The target is the SCP2 sterol-binding domain-containing protein from Pallidibacillus.

Target sequence: MIDTARLKKTLVNHKFRALLFPNESTYLKIKTKDQLFTIRLSKECIEIIDNWEGTSDVVLSGDSTVLNEILYGHMKLQDAKELNSIIVEGSFRHQLMMEAILWFNQKLPLTSQ

Starting minibinder sequence: MTEEVKKALKKVIKIKKKKNLGKKISEEEIDFVLSALRGFLNDESDDPAEISKAYAAAMEVLS

Structure prediction before any mutation:
């Protein structure tokens, strides 16, 4: 399972938030077997949205263990994609943007099981 | 790429070379690279290879 409150806290406190995050909201959708939620990301706003009906700029689909590694900067998004460990949708530029943001996130210990 | 983005890339590459020589990278240089990275990702050019090259250089400095 992905702990959305914990994840939001790391993004709010992201060390590069002021200079790396987009000015306009960018939407990252996360899909697992048991969870579906969207992260709204900008310099001004970080929000978890459970029922976002708009367009998502990036969609990450896969096992929550692999997604936790990506979201907390333990694994680069492109490495996980190349290994076929997740499915990634979105423009190339949006994928690189999300990779940079997530790779430099706070590397919290991952919970087993 | 625009001329502004090309100029920023040249400076990012210079900072990358400085880091590879073991020299200390200042907070001002880190801030420049972060801003440049945002610019690379917003550049409307159609050349994914050039965007990837610029992105990789910036990511290496920030690591």
């Amino acid at each position: 399972m992905i702990d959305t409150a914990r994840l939001k806290k790391t993004l709010v406190n992201h060390k590069f938030r002021a200079l790396l995050f987009p000015n306009e909201s960018t939407y990252l959708k996360i899909k697992t077997k048991d969870q579906l939620f969207t992260i709204r990301l900008s310099k001004e706003c970080i929000e978890i949205i459970d029922n976002w009906e708009g367009t998502s700029d990036v969609v990450l689909s896969g096992d929550s263990t692999v997604l936790n590694e990506i979201l907390y900067g333990h694994m680069k998004l492109q490495d996980a994609k190349e290994l076929n460990s997740i499915i990634v949708e979105g423009s190339f530029r949006h994928q690189l943007m999300m990779e940079a943001i997530l790779w430099f996130n706070q590397k919290l210990p991952l919970t087993s099981q | 790429m625009t001329e502004e983005v090309k100029k920023a890339l040249k400076k990012v590459i210079k900072i990358k070379k400085k880091k590879n020589l073991g020299k200390k990278i200042s907070e001002e240089e880190i801030d420049f690279v972060l801003s440049a990275l945002r610019g690379f990702l917003n550049d409307e050019s159609d050349d994914p290879a050039e965007i990837s090259k610029a992105y990789a250089a910036a990511m290496e400095v920030l690591s």

All structures and changes in binding described here come from computation, not from measurement.

## Step 1: positions 15, 21, 30 and 52

The binder takes Ile15 to Leu, Leu21 to Ala, Ile30 to Lys and Ser52 to Ala. The first two, in helix 1, have no stable contact with the target, while Ile30 grazes target Phe16 and Ser52 grazes target Phe92. This variant is predicted to bind less avidly than the starting design, which remains the working design.

Ala52 packs against Phe92, but Lys30 leaves Phe16, and the backbone of binder Phe40 loses its hydrogen bond to target Arg93. Those losses may outweigh the gain.

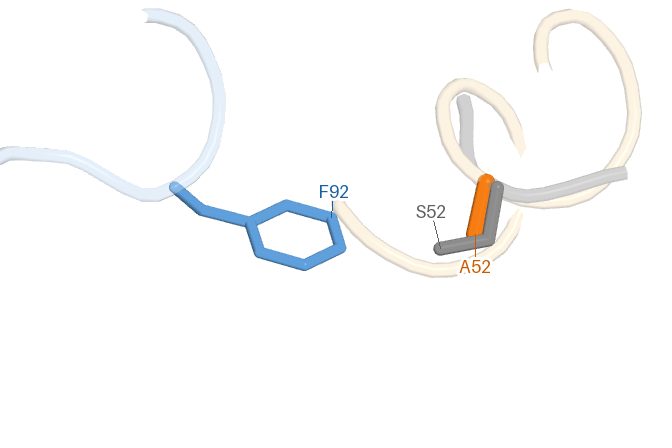
Ser52 to Ala beside target Phe92, with the old side chain in gray, the new one in orange and the target in blue. Only one of the repeated predictions is pictured each time, with dashes for its possible hydrogen bonds; only those that persist from model to model count as bonds in the text.

## Step 2: positions 45 and 48

Binder Ser45, a loop residue whose backbone hydrogen-bonds to target Arg93, changes to Trp. Pro48, which rests on target Phe92 from helix 3, changes to Ile. Relative to the working design, the pair greatly weakens the predicted association and is dropped.

Ile48 still meets Phe92, but the bonds from binder positions 40 and 45 to Arg93 disappear, as does binder Arg38's contact with target Pro22. The loop has probably shifted away from the arginine.

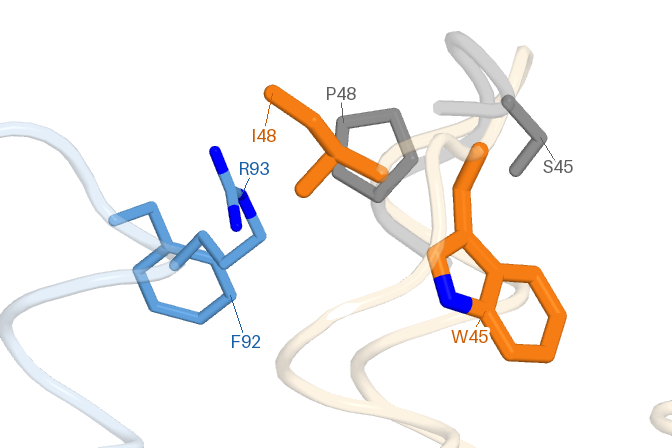
Pro48 to Ile and Ser45 to Trp, with target Phe92 and Arg93.

## Step 3: position 38

Arg38 to Asp alters a residue in the binder's helix 2 that lies across target Leu19, Leu20 and Pro22 and hydrogen-bonds to the Leu20 backbone. With this mutation, the target is expected to find the binder a far looser partner, so Arg38 stays.

The complex cannot be modelled reliably. A short, negative side chain probably suits this nonpolar patch poorly, and it cannot donate a hydrogen bond to a backbone carbonyl.

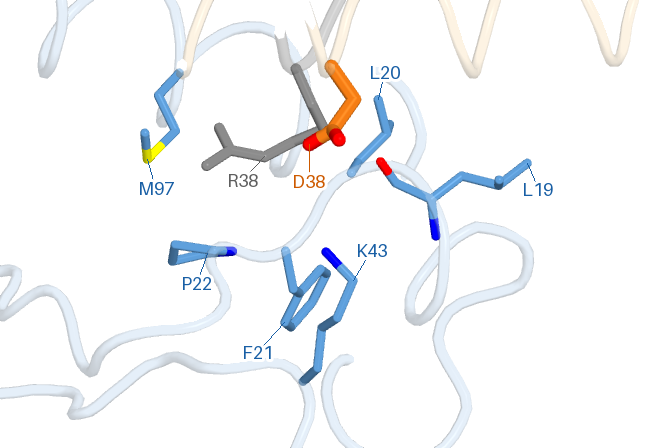
Arg38 to Asp, with target Leu19, Leu20, Phe21 and Pro22.

## Step 4: positions 34 and 63

Leu34 to Met is paired with Ser63 to Leu. Binder Leu34 sits against target Phe16 and Leu19, and the terminal Ser63 brushes target Trp103 and Phe104. The variant is predicted to bind much less avidly than the working design and is set aside.

No dependable binding geometry emerges. Both new residues are hydrophobic, like the surface they would face, so the earlier contacts do not explain the result.

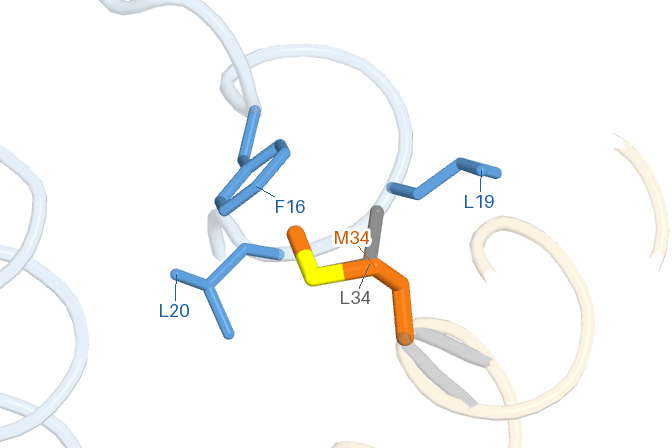
Leu34 to Met overlaid on the earlier design's pose, with target Phe16, Leu19 and Leu20.

## Step 5: positions 38 and 42

The binder takes Arg38 to His and Asn42 to Glu. Arg38 covers target Leu19, Leu20 and Pro22 and bonds to the Leu20 backbone, while Asn42 only skims target Arg93. Together the mutations strengthen the predicted association, and this becomes the working design.

His38 packs against target Leu20 and Lys43 and hydrogen-bonds to the backbone of target Phe21. Glu42 bonds to the backbone of target Asn23. Both now engage the same target loop, which may explain the gain, though their shares cannot be separated.

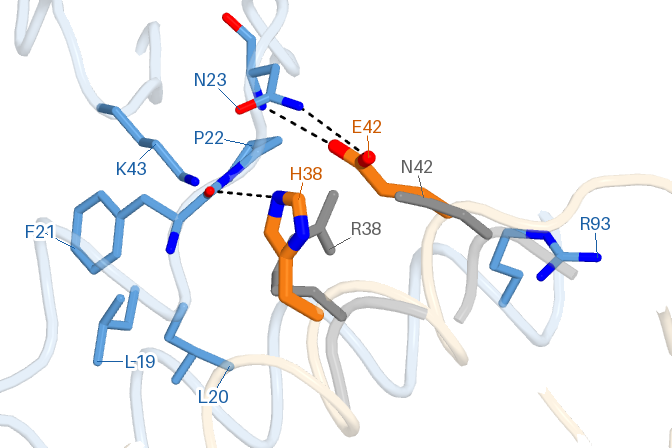
Arg38 to His and Asn42 to Glu, with target Leu20, Phe21, Asn23 and Lys43.

## Step 6: positions 40, 42, 44 and 46

The mutations are Phe40 to Val, Glu42 to Asp, Glu44 to Asp and Asp46 to Glu. In the working design, Phe40 has no stable target contact and Glu42 bonds to target Asn23. Glu44 grazes target Arg93, with which Asp46 forms a salt bridge. The target is expected to find this binder a much looser partner, and none is kept.

The salt bridge moves to Asp44, Val40 just reaches Arg93, Asp42 misses the Asn23 bond, and binder Pro48 comes off target Phe92. Charge is conserved, so side-chain reach and shape may be what matter.

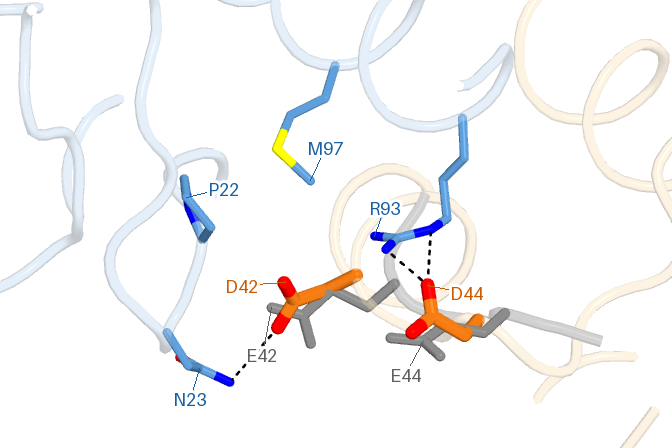
Glu42 to Asp and Glu44 to Asp, with target Pro22, Asn23, Arg93 and Met97.

## Step 7: positions 35 and 62

Ser35 to Thr accompanies Leu62 to Thr. Binder Ser35 lightly contacts target Leu19, and Leu62, near the end of helix 3, packs against target Phe104. The variant is expected to bind far less avidly than the working design and is discarded.

Its placement on the target is uncertain. Threonine would offer Phe104 less nonpolar surface than leucine, and its branching is unfavorable in helices, so either mutation could contribute.

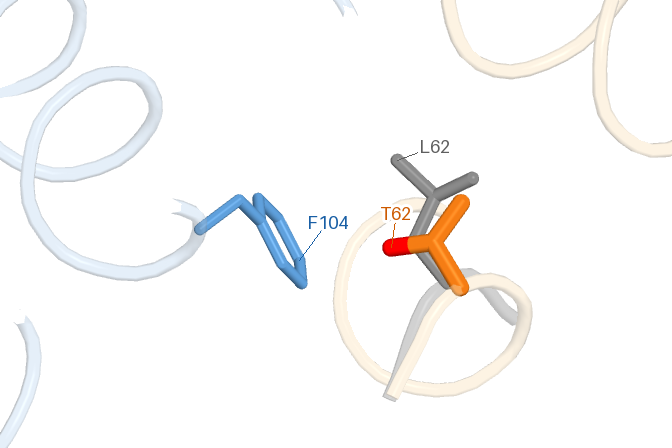
Leu62 to Thr overlaid on the earlier design's pose, with target Phe104.

## Step 8: position 55

Tyr55 to Asn changes a helix 3 residue of the binder that packs against target Leu96 and Glu99, hydrogen-bonding to both Glu99 and the Leu96 backbone. The mutation sharply weakens the predicted association, so Tyr55 is retained.

No reliable complex is obtained. Asparagine can form hydrogen bonds, but it presumably lacks the reach and the broad ring that let tyrosine bond and pack at once.

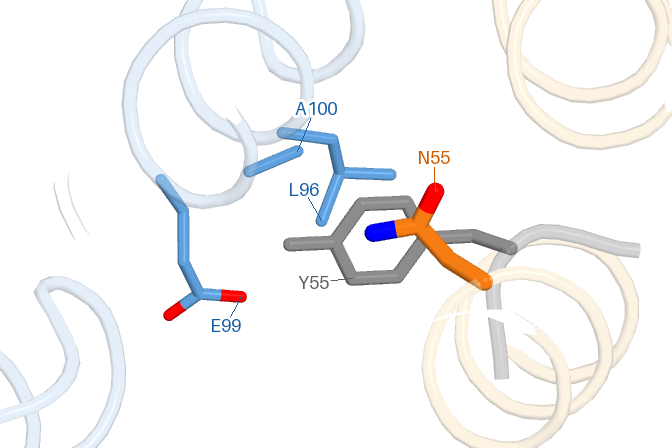
Tyr55 to Asn, with target Leu96, Glu99 and Ala100.

## Step 9: positions 34, 37, 44 and 48

The binder takes Leu34 to Phe, Leu37 to Phe, Glu44 to Arg and Pro48 to Asn. The leucines cover target Phe16, Leu19 and Leu20, Glu44 skims target Arg93, and Pro48 rests on target Phe92. The target is predicted to find this a far looser partner, and the working design stands.

The model settles on no clear arrangement. Neighboring phenylalanines may crowd the leucine patch, and Arg44 would bring positive charge near Arg93.

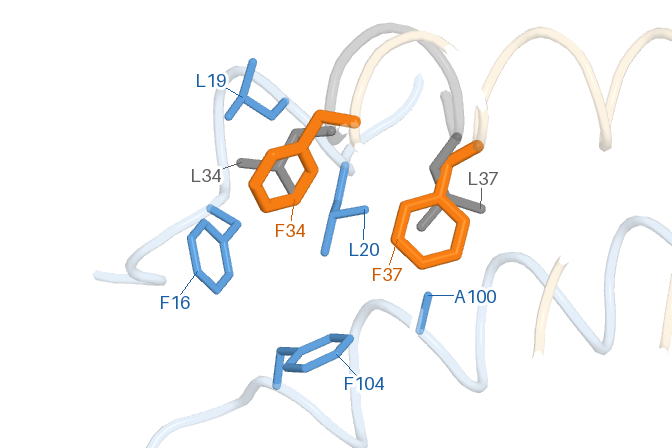
Leu34 to Phe and Leu37 to Phe, with target Phe16, Leu19 and Leu20.

## Step 10: positions 44 and 51

Glu44 to Asp is combined with Ile51 to Gln. Both original binder residues graze target Arg93, and Ile51 also grazes target Leu96. The variant is predicted to bind much less avidly than the working design and is not carried forward.

Gln51 remains in marginal contact, Asp44 has none that lasts, and binder Pro48 leaves target Phe92. A polar amide may sit badly beside Leu96, although the shorter acid could also be responsible.

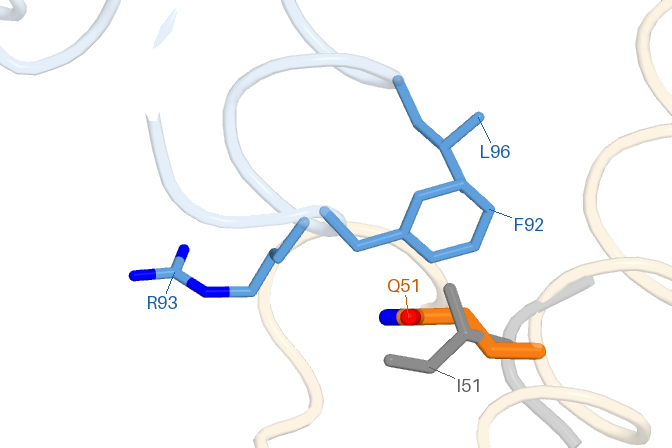
Ile51 to Gln, with target Phe92, Arg93 and Leu96.

## Step 11: positions 31, 38, 48 and 52

The mutations are Asp31 to Glu, His38 to Asn, Pro48 to Asp and Ser52 to Ala. Binder Asp31 lies against target Leu19, and His38 packs on target Leu20 and Lys43 while bonding to Phe21. Pro48 and, more faintly, Ser52 meet target Phe92. The set weakens the predicted association and is dropped.

Glu31 keeps Leu19, and Asp48 and Ala52 both pack against Phe92. Asn38 bonds to the Leu20 and Phe21 backbones but lacks histidine's packing, and binder Met59 loses target Ala100. The extra hydrogen bonding seems not to repay the lost packing.

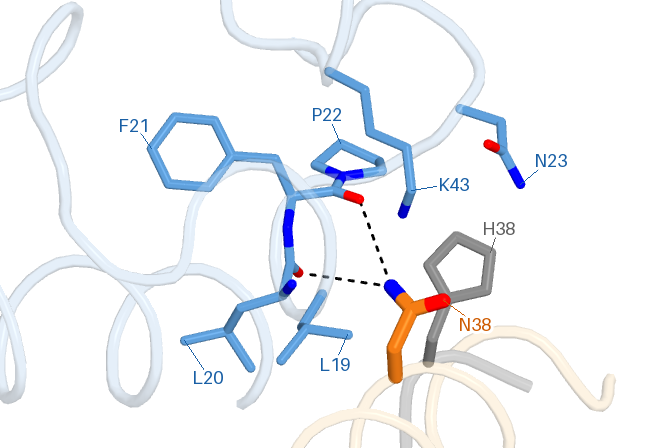
His38 to Asn, with target Leu19, Leu20, Phe21 and Lys43.

## Step 12: position 62

Leu62 to Tyr replaces the binder leucine that sits against target Phe104. With tyrosine here, the target is expected to find the binder a far looser partner, so the leucine stays.

The variant cannot be placed with confidence. Aromatic rings often pair well, but this site may lack room for a longer, rigid side chain with a polar tip.

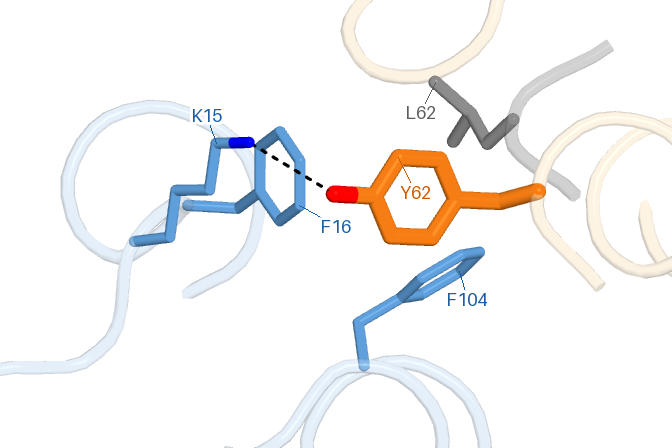
Leu62 to Tyr, with target Lys15, Phe16 and Phe104.

## Step 13: positions 42, 43, 44 and 59

The binder takes Glu42 to Gln, Asp43 to Arg, Glu44 to Tyr and Met59 to Phe. Glu42 bonds to target Asn23, Asp43 and Glu44 brush target Arg93, and Met59 nestles against target Ala100, Trp103 and Phe104. The variant is predicted to bind far less avidly than the working design and is set aside.

There is no trustworthy model of the complex. The stretch facing Arg93 loses acids and gains a positive charge, which could repel it. Phenylalanine may also fit less readily than flexible methionine.

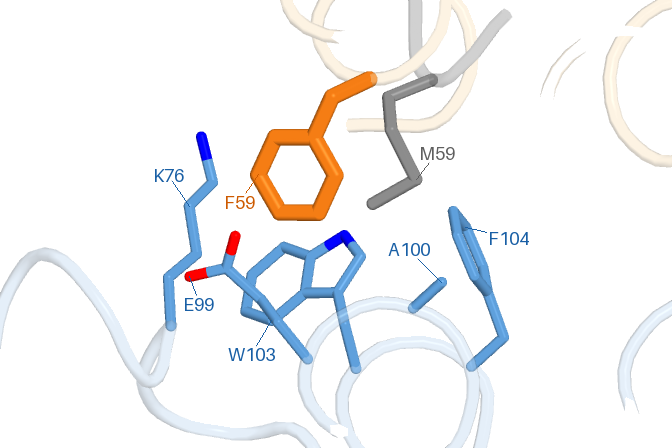
Met59 to Phe, with target Ala100, Trp103 and Phe104.

## Step 14: position 55

Tyr55 to Arg exchanges the binder ring that packs against and hydrogen-bonds to target Leu96 and Glu99. Relative to the working design, it greatly weakens the computed association, and Tyr55 remains.

Arginine could in principle pair with Glu99, yet no convincing complex forms in the model. Taken with the asparagine result, this suggests that polar contacts cannot substitute for the ring's shape and packing.

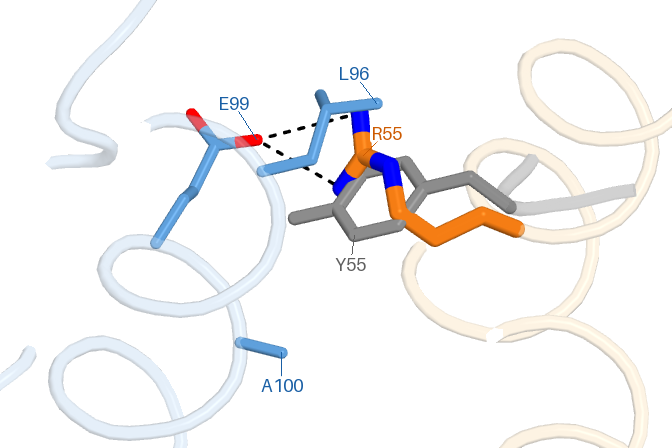
Tyr55 to Arg, with target Leu96, Glu99 and Ala100.

## Step 15: position 51

Ile51 to Leu rearranges a binder side chain in only glancing contact with target Arg93 and Leu96. With this mutation, the target is predicted to find the binder a tighter partner, and the variant becomes the working design.

Leu51 packs fully against both residues, and binder Ser52 now settles against target Phe92. Leucine has the same size as isoleucine but branches farther from the backbone, which probably fits this surface better. It also favors helix formation.

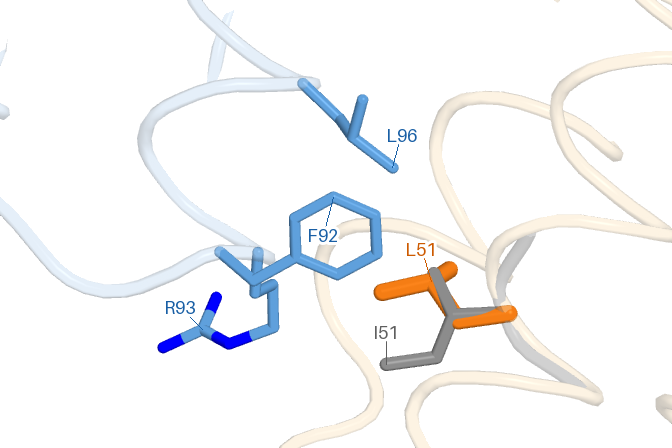
Ile51 to Leu, with target Phe92, Arg93 and Leu96.

## Step 16: positions 31, 38, 55 and 59

The mutations are Asp31 to Phe, His38 to Thr, Tyr55 to Val and Met59 to Glu. On the target, Asp31 meets Leu19 and His38 engages Leu20, Phe21 and Lys43. Tyr55 spans Leu96, Glu99 and Ala100, and Met59 meets Ala100, Trp103 and Phe104. The variant is expected to bind much less avidly than the working design and is discarded.

Phe31 keeps Leu19, but Thr38 and Val55 barely reach the target, and binder Leu51 loses target Arg93. Glu59 forms a salt bridge with target Lys76 while sitting close to the like-charged Glu99, and binder Ser63 bonds to Trp103. These polar gains apparently cannot offset the losses at 38 and 55.

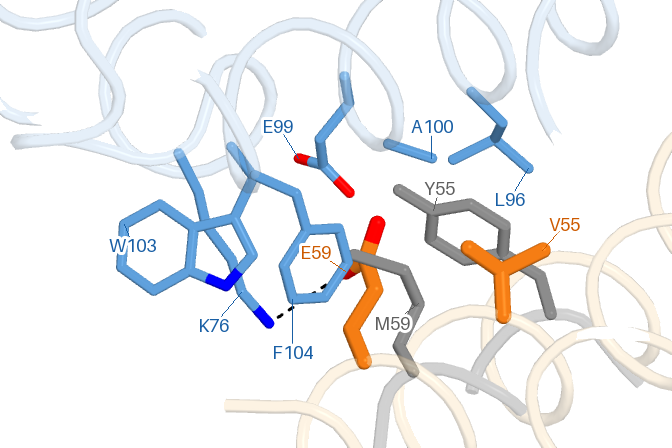
Met59 to Glu and Tyr55 to Val, with target Lys76, Leu96, Glu99, Trp103 and Phe104.

## Step 17: positions 34, 41, 46 and 48

The binder takes Leu34 to His, Leu41 to Phe, Asp46 to Ile and Pro48 to Asp. Leu34 covers target Phe16 and Leu19. Leu41 packs against target Leu96 and Met97, with its backbone bonded to target Arg93. Asp46 now has no lasting contact, and Pro48 rests on target Phe92. The set strengthens the predicted association and becomes the working design.

Phe41 keeps leucine's contacts and extends to target Ala100, while the backbones of binder Phe40, Asp43 and Ile46 gain bonds to Arg93. His34 keeps only Phe16, now joined by binder Ile30, and Asp48 keeps Phe92. The binder gives up Glu44's salt bridge to Arg93, Tyr55's bond to the Leu96 backbone and Met59's contact with Ala100. Fuller packing and a better-seated loop plausibly outweigh these losses, though no single mutation can be credited.

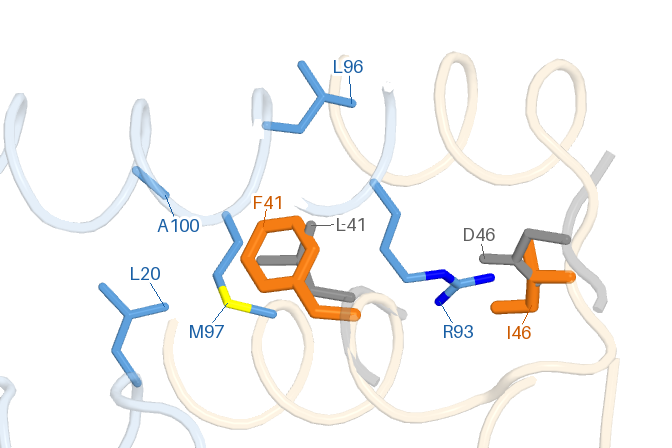
Leu41 to Phe and Asp46 to Ile, with target Arg93, Leu96, Met97 and Ala100.

## Step 18: positions 41, 46, 51 and 55

The mutations are Phe41 to Met, Ile46 to Leu, Leu51 to Phe and Tyr55 to Thr. Binder Phe41, Leu51 and Tyr55 surround target Leu96, and positions 41, 46 and 51 contact target Arg93. The target is expected to find this a far looser partner, so none is kept.

The binding geometry is unresolved. Losing Tyr55 could suffice, as its single substitutions suggest, but the other changes also reshape the center of the interface.

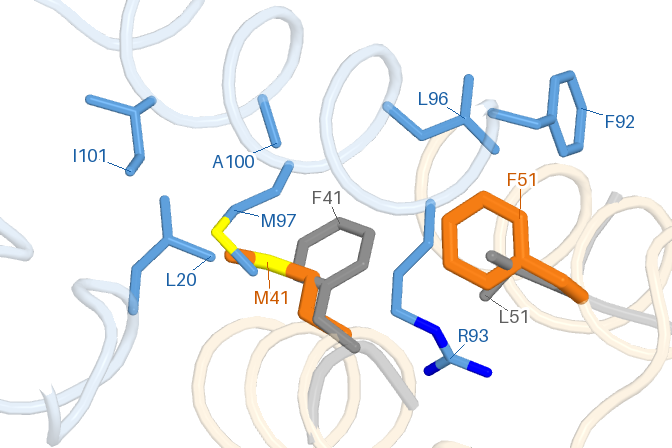
Phe41 to Met and Leu51 to Phe overlaid on the earlier design's pose, with target Phe92, Arg93, Leu96 and Met97.

## Step 19: positions 40, 42, 44 and 62

The binder takes Phe40 to Trp, Glu42 to Asp, Glu44 to Asp and Leu62 to Ile. Phe40's backbone bonds to target Arg93, which both glutamates skim. Glu42 also brushes target Pro22 and Asn23, and Leu62 packs against target Phe104. The variant is predicted to bind less avidly than the working design, which stands.

Trp40 keeps the backbone bond, Ile62 keeps Phe104, and both aspartates still graze Arg93. Only the faint contacts with Pro22 and Asn23 vanish, too little to explain the decline clearly.

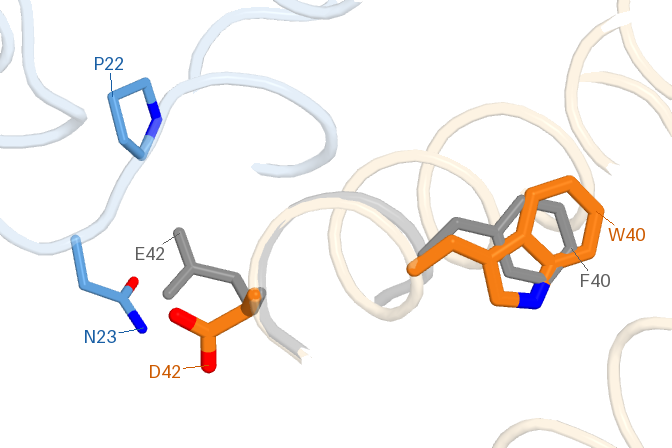
Glu42 to Asp and Phe40 to Trp, with target Pro22 and Asn23.

## The resulting design

The best design overall comes from step 17. It carries Leu34 to His, Arg38 to His, Leu41 to Phe, Asn42 to Glu, Asp46 to Ile, Pro48 to Asp and Ile51 to Leu. Its interface is modelled with confidence, and it is predicted to bind far better than the starting design.

Final sequence: MTEEVKKALKKVIKIKKKKNLGKKISEEEIDFVHSALHGFFEDESIDDAELSKAYAAAMEVLS

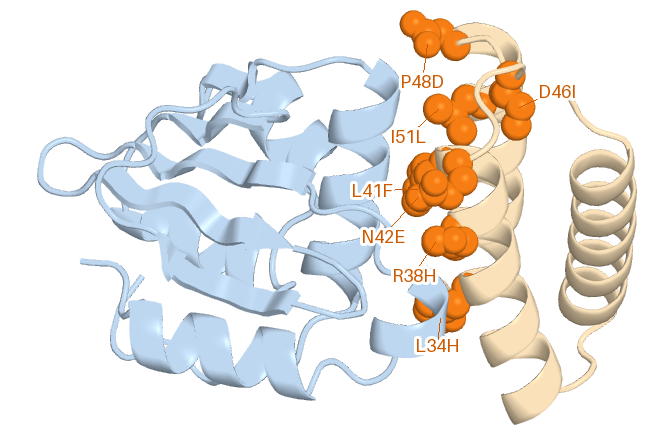
The whole final complex, with the target in pale blue, the binder in pale orange and the side chains that differ from the start as orange spheres.

## What the predictions favor

The predictions favor close nonpolar packing around target Leu96, supplied by binder Phe41, Leu51 and Tyr55. Tyr55, which also bonds to target Glu99, and Leu51 have the support of single mutations. Farther along helix 3, flexible or aliphatic side chains such as Met59 and Leu62 suit the target's Trp103 and Phe104 patch, while binder Asp48 and Ser52 cover target Phe92.

Target Arg93 appears best held by the binder's backbone at positions 40, 41, 43 and 46, so loop shape may count for more than a salt bridge. In helix 2, binder Ile30, Asp31, His34 and Leu37 cover target Phe16, Leu19 and Leu20, and Glu27 pairs with target Lys15. Position 38 favors a residue such as histidine that both packs and bonds to the target's backbone.

The clearest things to avoid are Asp at binder position 38, Asn or Arg at 55, and Tyr at 62. On the weaker evidence of combined mutations, the predictions also disfavor positive charge near target Arg93, shorter acids at binder positions 42 and 44, and polar contacts gained at the expense of packing.